# Side-chain substitutions in a minibinder against a YlbF family regulator

The target was a YlbF family regulator.

Target sequence: MSNPYDKARELARSIKESDAYQKFMEQKKLIDEDPETKTMLSDFQKRQYELQLKQMNEEELSEEDSKKLQELFQILSLNNKASDYLAAEYQFGLMMQEISKTLSDIIDE

Starting binder sequence: SPEEAKKAYVYELRRILDGITGFLEISIEDAGPGSPELRRLLHEFEEVKRELLEAVRNENPAEAREKVRRLKEIFREIFRVLDRLQ

The predicted pose of the binder on its target:
Amino acid sequence: MSNPYDKARELARSIKESDAYQKFMEQKKLIDEDPETKTMLSDFQKRQYELQLKQMNEEELSEEDSKKLQELFQILSLNNKASDYLAAEYQFGLMMQEISKTLSDIIDE
Amino acid sequence: SPEEAKKAYVYELRRILDGITGFLEISIEDAGPGSPELRRLLHEFEEVKRELLEAVRNENPAEAREKVRRLKEIFREIFRVLDRLQ
């Protein structure tokens, strides 16, 4: 019977072998090789997550905040590298979220 | 049921927060190896994330709002540090 630490290493290997992980790593590498796209994508994601945190506190988004995010998204939507990265990031995130939920369920009976 | 609705809400909140955590991890990794300050800030973000989820499970809105405020502060501090490393 293997111990939890051995199982954790097996899980990490399974994550690294998954299609979602490999696709995300491939897309991250492509973005790293394109600094202009990387900067635009990082600015968009930073602003998106910052606004999500505001909304969690029931803060209203300013008209300027919403308009700026829409403009950045429209520009990014025309960029295939940015779009492919965001899609891969999302799919990898879904997989990691399910794994995290499974592990946290042990604590939250 | 009310309990099922709370579980669904906590699940969705965790999904959003894990997405933000992943973005922070990538941003910190891109800055290069081993800033102890950035690792401490990310660790604190993860700790406050757990506290927020617990506050929501305990139906404590005042504590939940405080934890969200703290997450926003940590998020901004991480980017202040990252900006200094450029």

All structures and binding effects described here were predicted by computation rather than measured.

## The middle of helix 1

The first mutant, Ile20Ser, was computed to be strongly unfavorable relative to the starting design. Ile20, in the binder's first helix, had rested against target Tyr49 and Leu53, and with serine there the model could not place the binder reliably. A small polar side chain probably could not reproduce isoleucine's fit to that nonpolar patch.

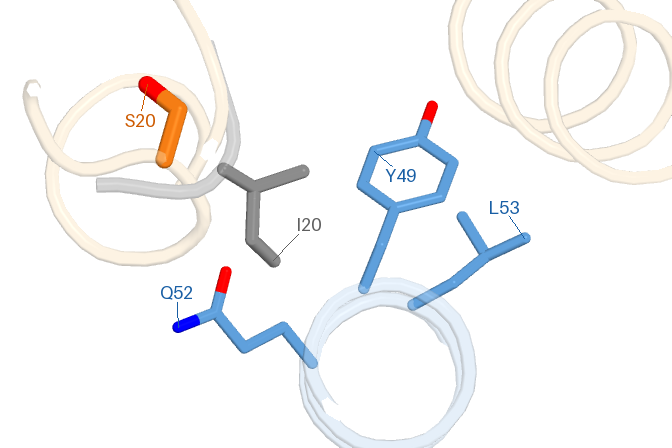
Ile20Ser, with the old side chain in gray, the new one in orange, and target Tyr49, Gln52 and Leu53 in blue. Each close-up shows one of several predicted models, with close polar atoms joined by dashes; only those that persist from model to model count as bonds in the text.

Predicted affinity also fell sharply with Ile20Tyr, which gave no dependable bound structure. Tyrosine offers plenty of surface to target Tyr49 and Leu53, but its bulk or its hydroxyl may have been hard to accommodate.

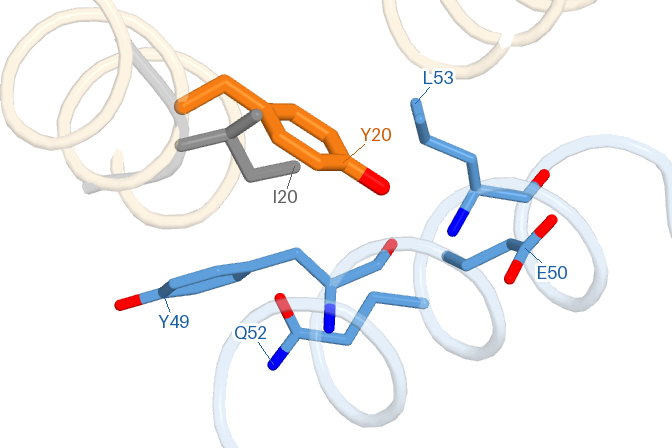
Ile20Tyr overlaid on the earlier pose, with target Tyr49, Glu50, Gln52 and Leu53.

One helical turn away, Ile16Trp made the design much less likely to bind, by the model. The isoleucine had lain against target Gln52 and Met56, whereas the mutant's placement was uncertain. The indole was plausibly too large for that space.

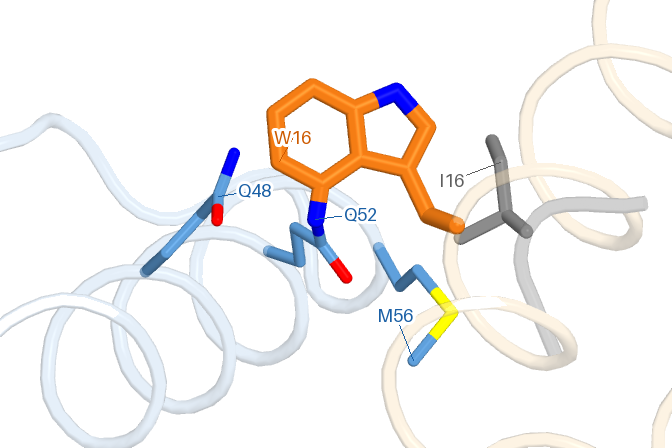
Ile16Trp beside target Gln48, Gln52 and Met56.

## Helix 3 and the flanks of helix 1

Phe75Met, in the binder's third helix, was predicted to be severely damaging. The phenyl ring had sat among target Lys46, Tyr49, Glu50 and Leu53, and no trustworthy complex emerged without it. Methionine is also hydrophobic, which suggested that the ring's flat, rigid shape mattered.

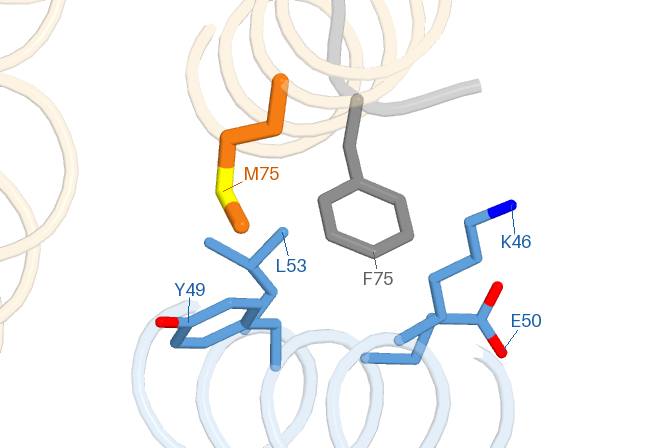
Phe75Met among target Lys46, Tyr49, Glu50 and Leu53.

The modelled interface deteriorated greatly with Arg14Trp in helix 1. The arginine had only grazed target Ser100 and Ser104, yet the mutant had no well-defined binding mode. Such light contacts did not explain so large a loss.

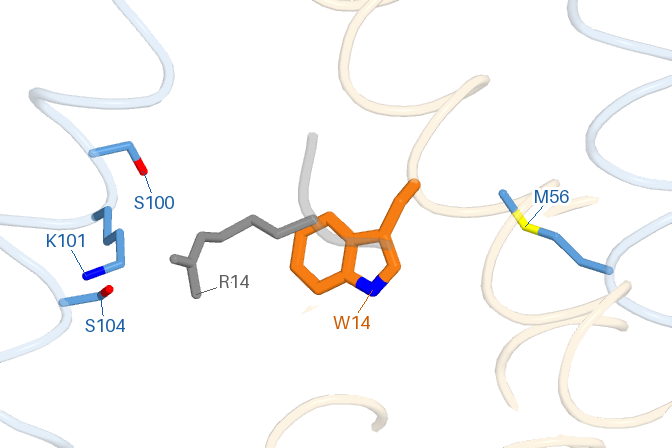
Arg14Trp overlaid on the earlier pose, with target Met56, Ser100, Lys101 and Ser104.

Ile26Leu, farther along helix 1, left predicted affinity essentially unchanged. Isoleucine had touched target Phe24, while leucine leaned on target Lys28, apparently an even trade. The substitution was not kept.

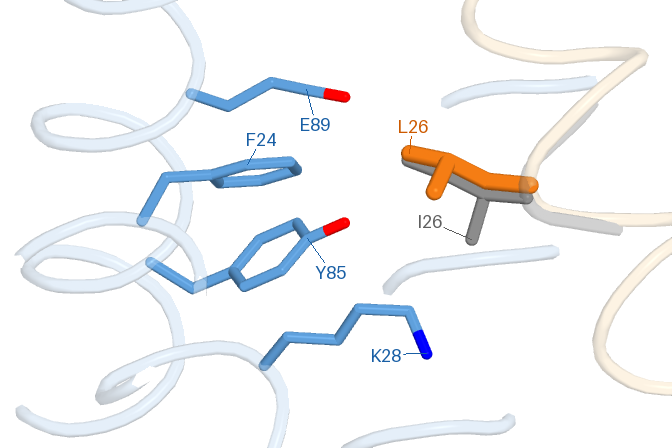
Ile26Leu near target Phe24, Lys28, Tyr85 and Glu89.

Back on helix 3, Phe75His was computed to be highly unfavorable. The model no longer settled on a bound arrangement. Histidine retained a flat ring, but a smaller and more polar one, presumably a poor match for target Tyr49, Leu53 and the aliphatic portions of Lys46 and Glu50.

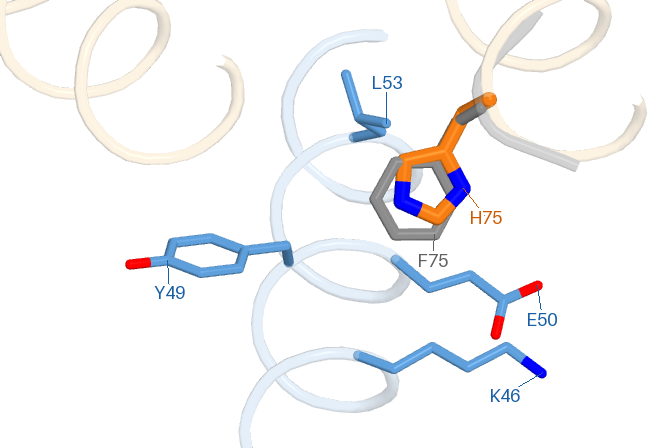
Phe75His overlaid on the earlier pose, with target Lys46, Tyr49, Glu50 and Leu53.

With Leu71Ile, predicted affinity fell steeply. Binder Leu71 had made only glancing contact with target Leu53, yet its isomer left the complex unresolved. That contact alone did not account for the result, although branching at the beta carbon might have disturbed helix 3 or its packing within the binder.

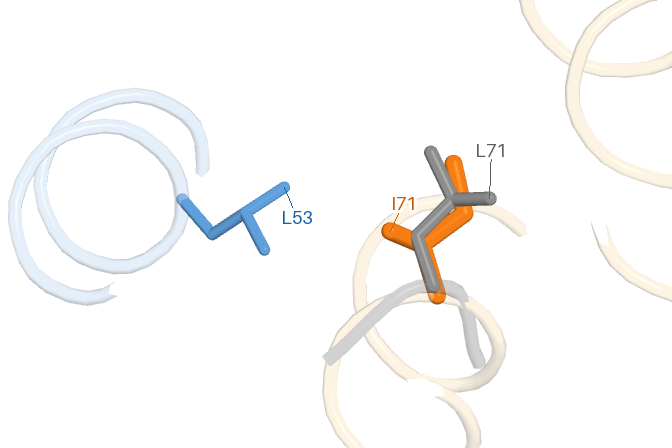
Leu71Ile overlaid on the earlier pose, next to target Leu53.

The Leu71Val mutant was likewise far less likely to bind, by the model, and could not be positioned with any certainty. Valine has less reach toward target Leu53 and shares isoleucine's beta branching. Together these mutants suggested a need for leucine's shape or its greater helix propensity.

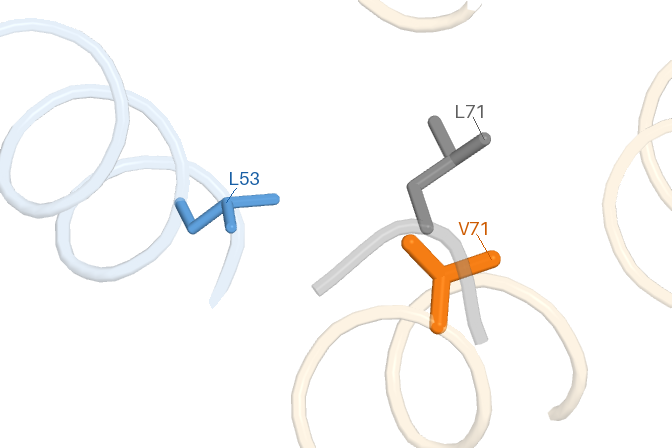
Leu71Val next to target Leu53.

Phe79Gln, farther down helix 3, was predicted to be very damaging. The ring had lain against target Lys46, and the glutamine mutant yielded no credible docked structure. Lysine carries a long hydrocarbon stem beneath its charge, which phenylalanine likely covered better than a polar amide could.

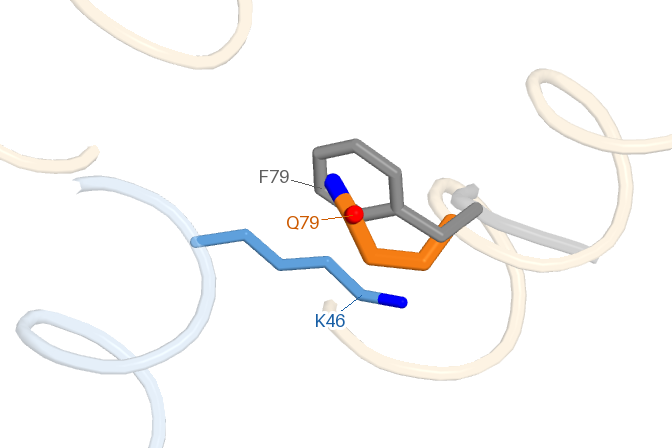
Phe79Gln overlaid on the earlier pose, beside target Lys46.

Phe75Trp made the modelled interface deteriorate badly, leaving the binder's position in doubt. The site formed by target Lys46, Tyr49, Glu50 and Leu53 had now disfavored a flexible chain, a polar ring and a larger ring, so it appeared closely matched to phenylalanine.

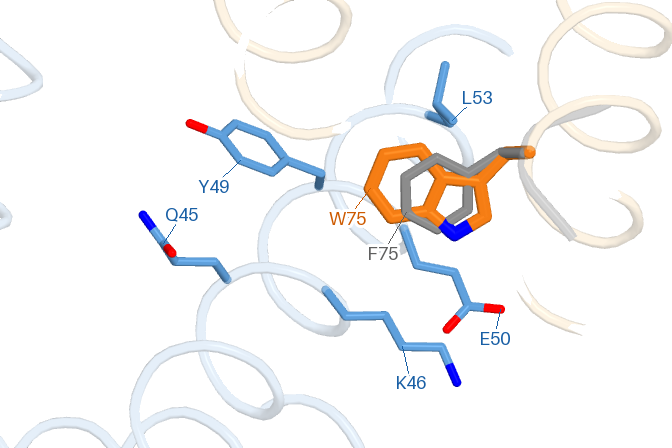
Phe75Trp overlaid on the earlier pose, with target Gln45, Lys46, Tyr49, Glu50 and Leu53.

## Positions 20, 26 and 79 of the binder

Ile20Phe was computed to be heavily unfavorable, again without a reliable complex. Because phenylalanine lacks tyrosine's hydroxyl, polarity alone could not explain the losses here. The space beside target Tyr49 and Leu53 seemed to call for a compact aliphatic group. The starting design remained the running best.

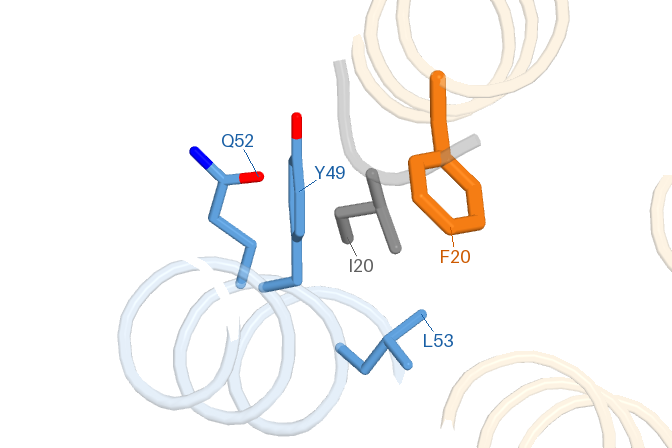
Ile20Phe beside target Tyr49, Gln52 and Leu53.

Predicted affinity rose with Ile26Arg, and this mutant became the running best. Isoleucine's contact with target Phe24 gave way to a salt bridge between the arginine and target Glu89. Where leucine had merely exchanged one packing partner for another, arginine's length and charge probably opened up polar partners on the target.

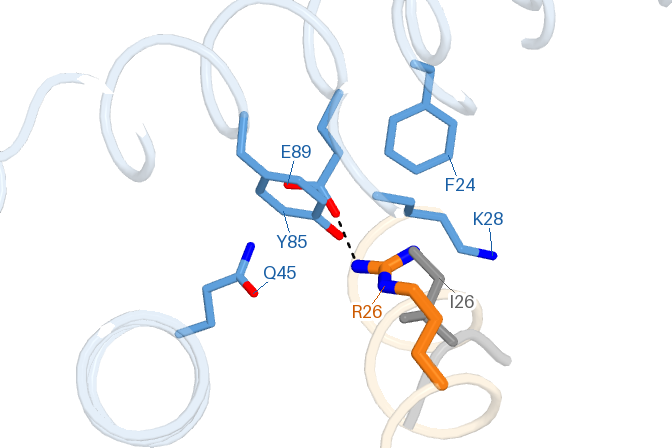
Ile26Arg with target Phe24, Lys28, Gln45, Tyr85 and Glu89.

On that background, Phe79Met was predicted to be tolerated, with no clear gain or loss. Methionine covered target Lys46 as the ring had. Elsewhere, binder Arg26 picked up contact with target Phe24, and binder Arg65 formed a backbone hydrogen bond with target Asn57. Set against the glutamine result, this implied that position 79 needed nonpolar character more than aromaticity. The running best kept Phe79.

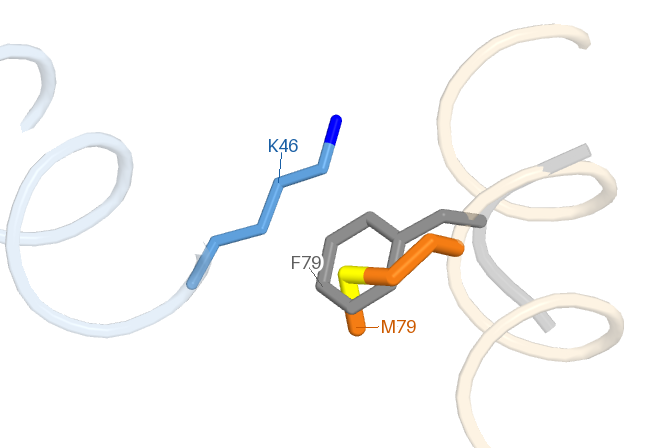
Phe79Met beside target Lys46.

## Helix 1 opposite target residues 89 to 97

Gly19Arg, added to the Ile26Arg design, was predicted to be advantageous and was carried forward. Glycine had only skimmed target Tyr49, and arginine extended that light contact to target Glu89 and Tyr90. On helix 3, binder Arg65 gained packing and a backbone hydrogen bond with target Asn57, while binder Lys72 met target Lys54. With the direct contacts so faint, the benefit may have come partly from these distant adjustments, or from steadying the helix by replacing a flexible glycine.

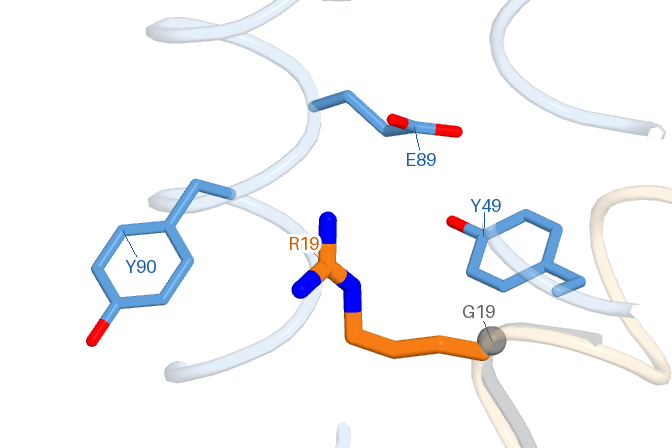
Gly19Arg near target Tyr49, Glu89 and Tyr90.

The modelled interface improved when Arg15Phe joined those two substitutions, and it too was kept. Arginine had rested against target Gln97. Phenylalanine preserved that contact and also nestled against target Tyr90, Gly93 and Leu94. A glycine leaves a shallow hollow on a helix surface, and the ring plausibly filled the one at target Gly93 while burying the nonpolar groups around it.

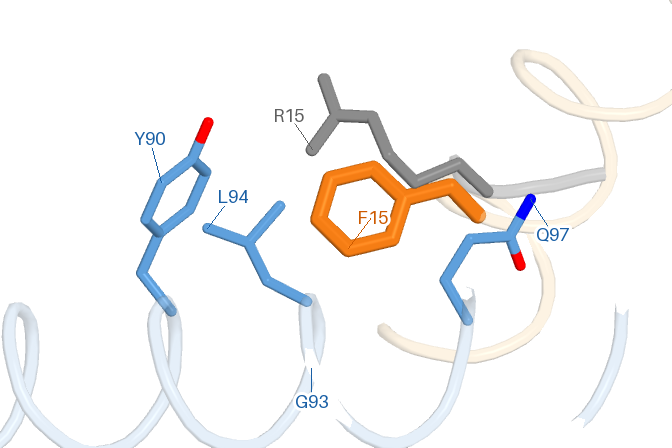
Arg15Phe with target Tyr90, Gly93, Leu94 and Gln97.

## The interface as a whole

The best design overall combined Arg15Phe, Gly19Arg and Ile26Arg, and by the model it was far more likely to bind than the starting design.

Final binder sequence: SPEEAKKAYVYELRFILDRITGFLERSIEDAGPGSPELRRLLHEFEEVKRELLEAVRNENPAEAREKVRRLKEIFREIFRVLDRLQ

Its interface was predicted with confidence, and the introduced arginines had changed roles. Binder Arg19 now made the salt bridge to target Glu89 and lay against target Tyr90. Binder Arg26 instead stretched along target Phe24 and Lys28 and hydrogen-bonded to target Tyr85.

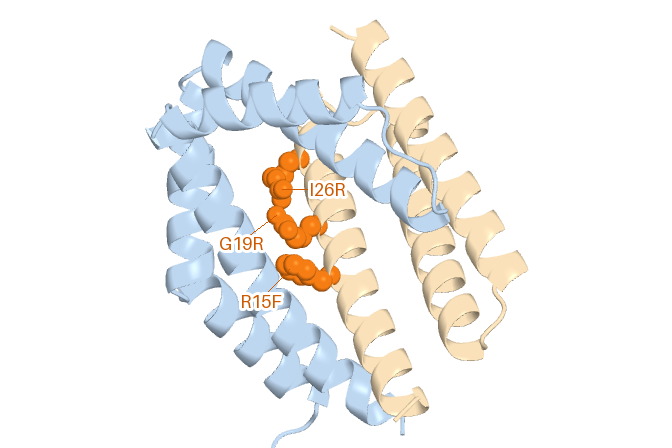
The final complex, with the target in pale blue, the binder in pale orange, and the side chains that differ from the start as orange spheres.

Against this target, the predictions favored a closely fitted hydrophobic center. Binder Ile16, Ile20 and Phe75 covered the target helix bearing Tyr49, Leu53 and Met56, supported by binder Leu71 and by a nonpolar residue, phenylalanine or methionine, at position 79 over target Lys46. Binder Leu13, Leu17 and Phe23 also lined this surface but were never varied.

Around that center, the predictions favored a phenyl ring at binder position 15 over target Gly93, and long, positively charged side chains at 19 and 26 near target Glu89 and Tyr85. In the binder, they argued against large rings at 14, 16 or 20, polar residues at 20 or 79, beta-branched residues at 71, and every replacement tried for Phe75.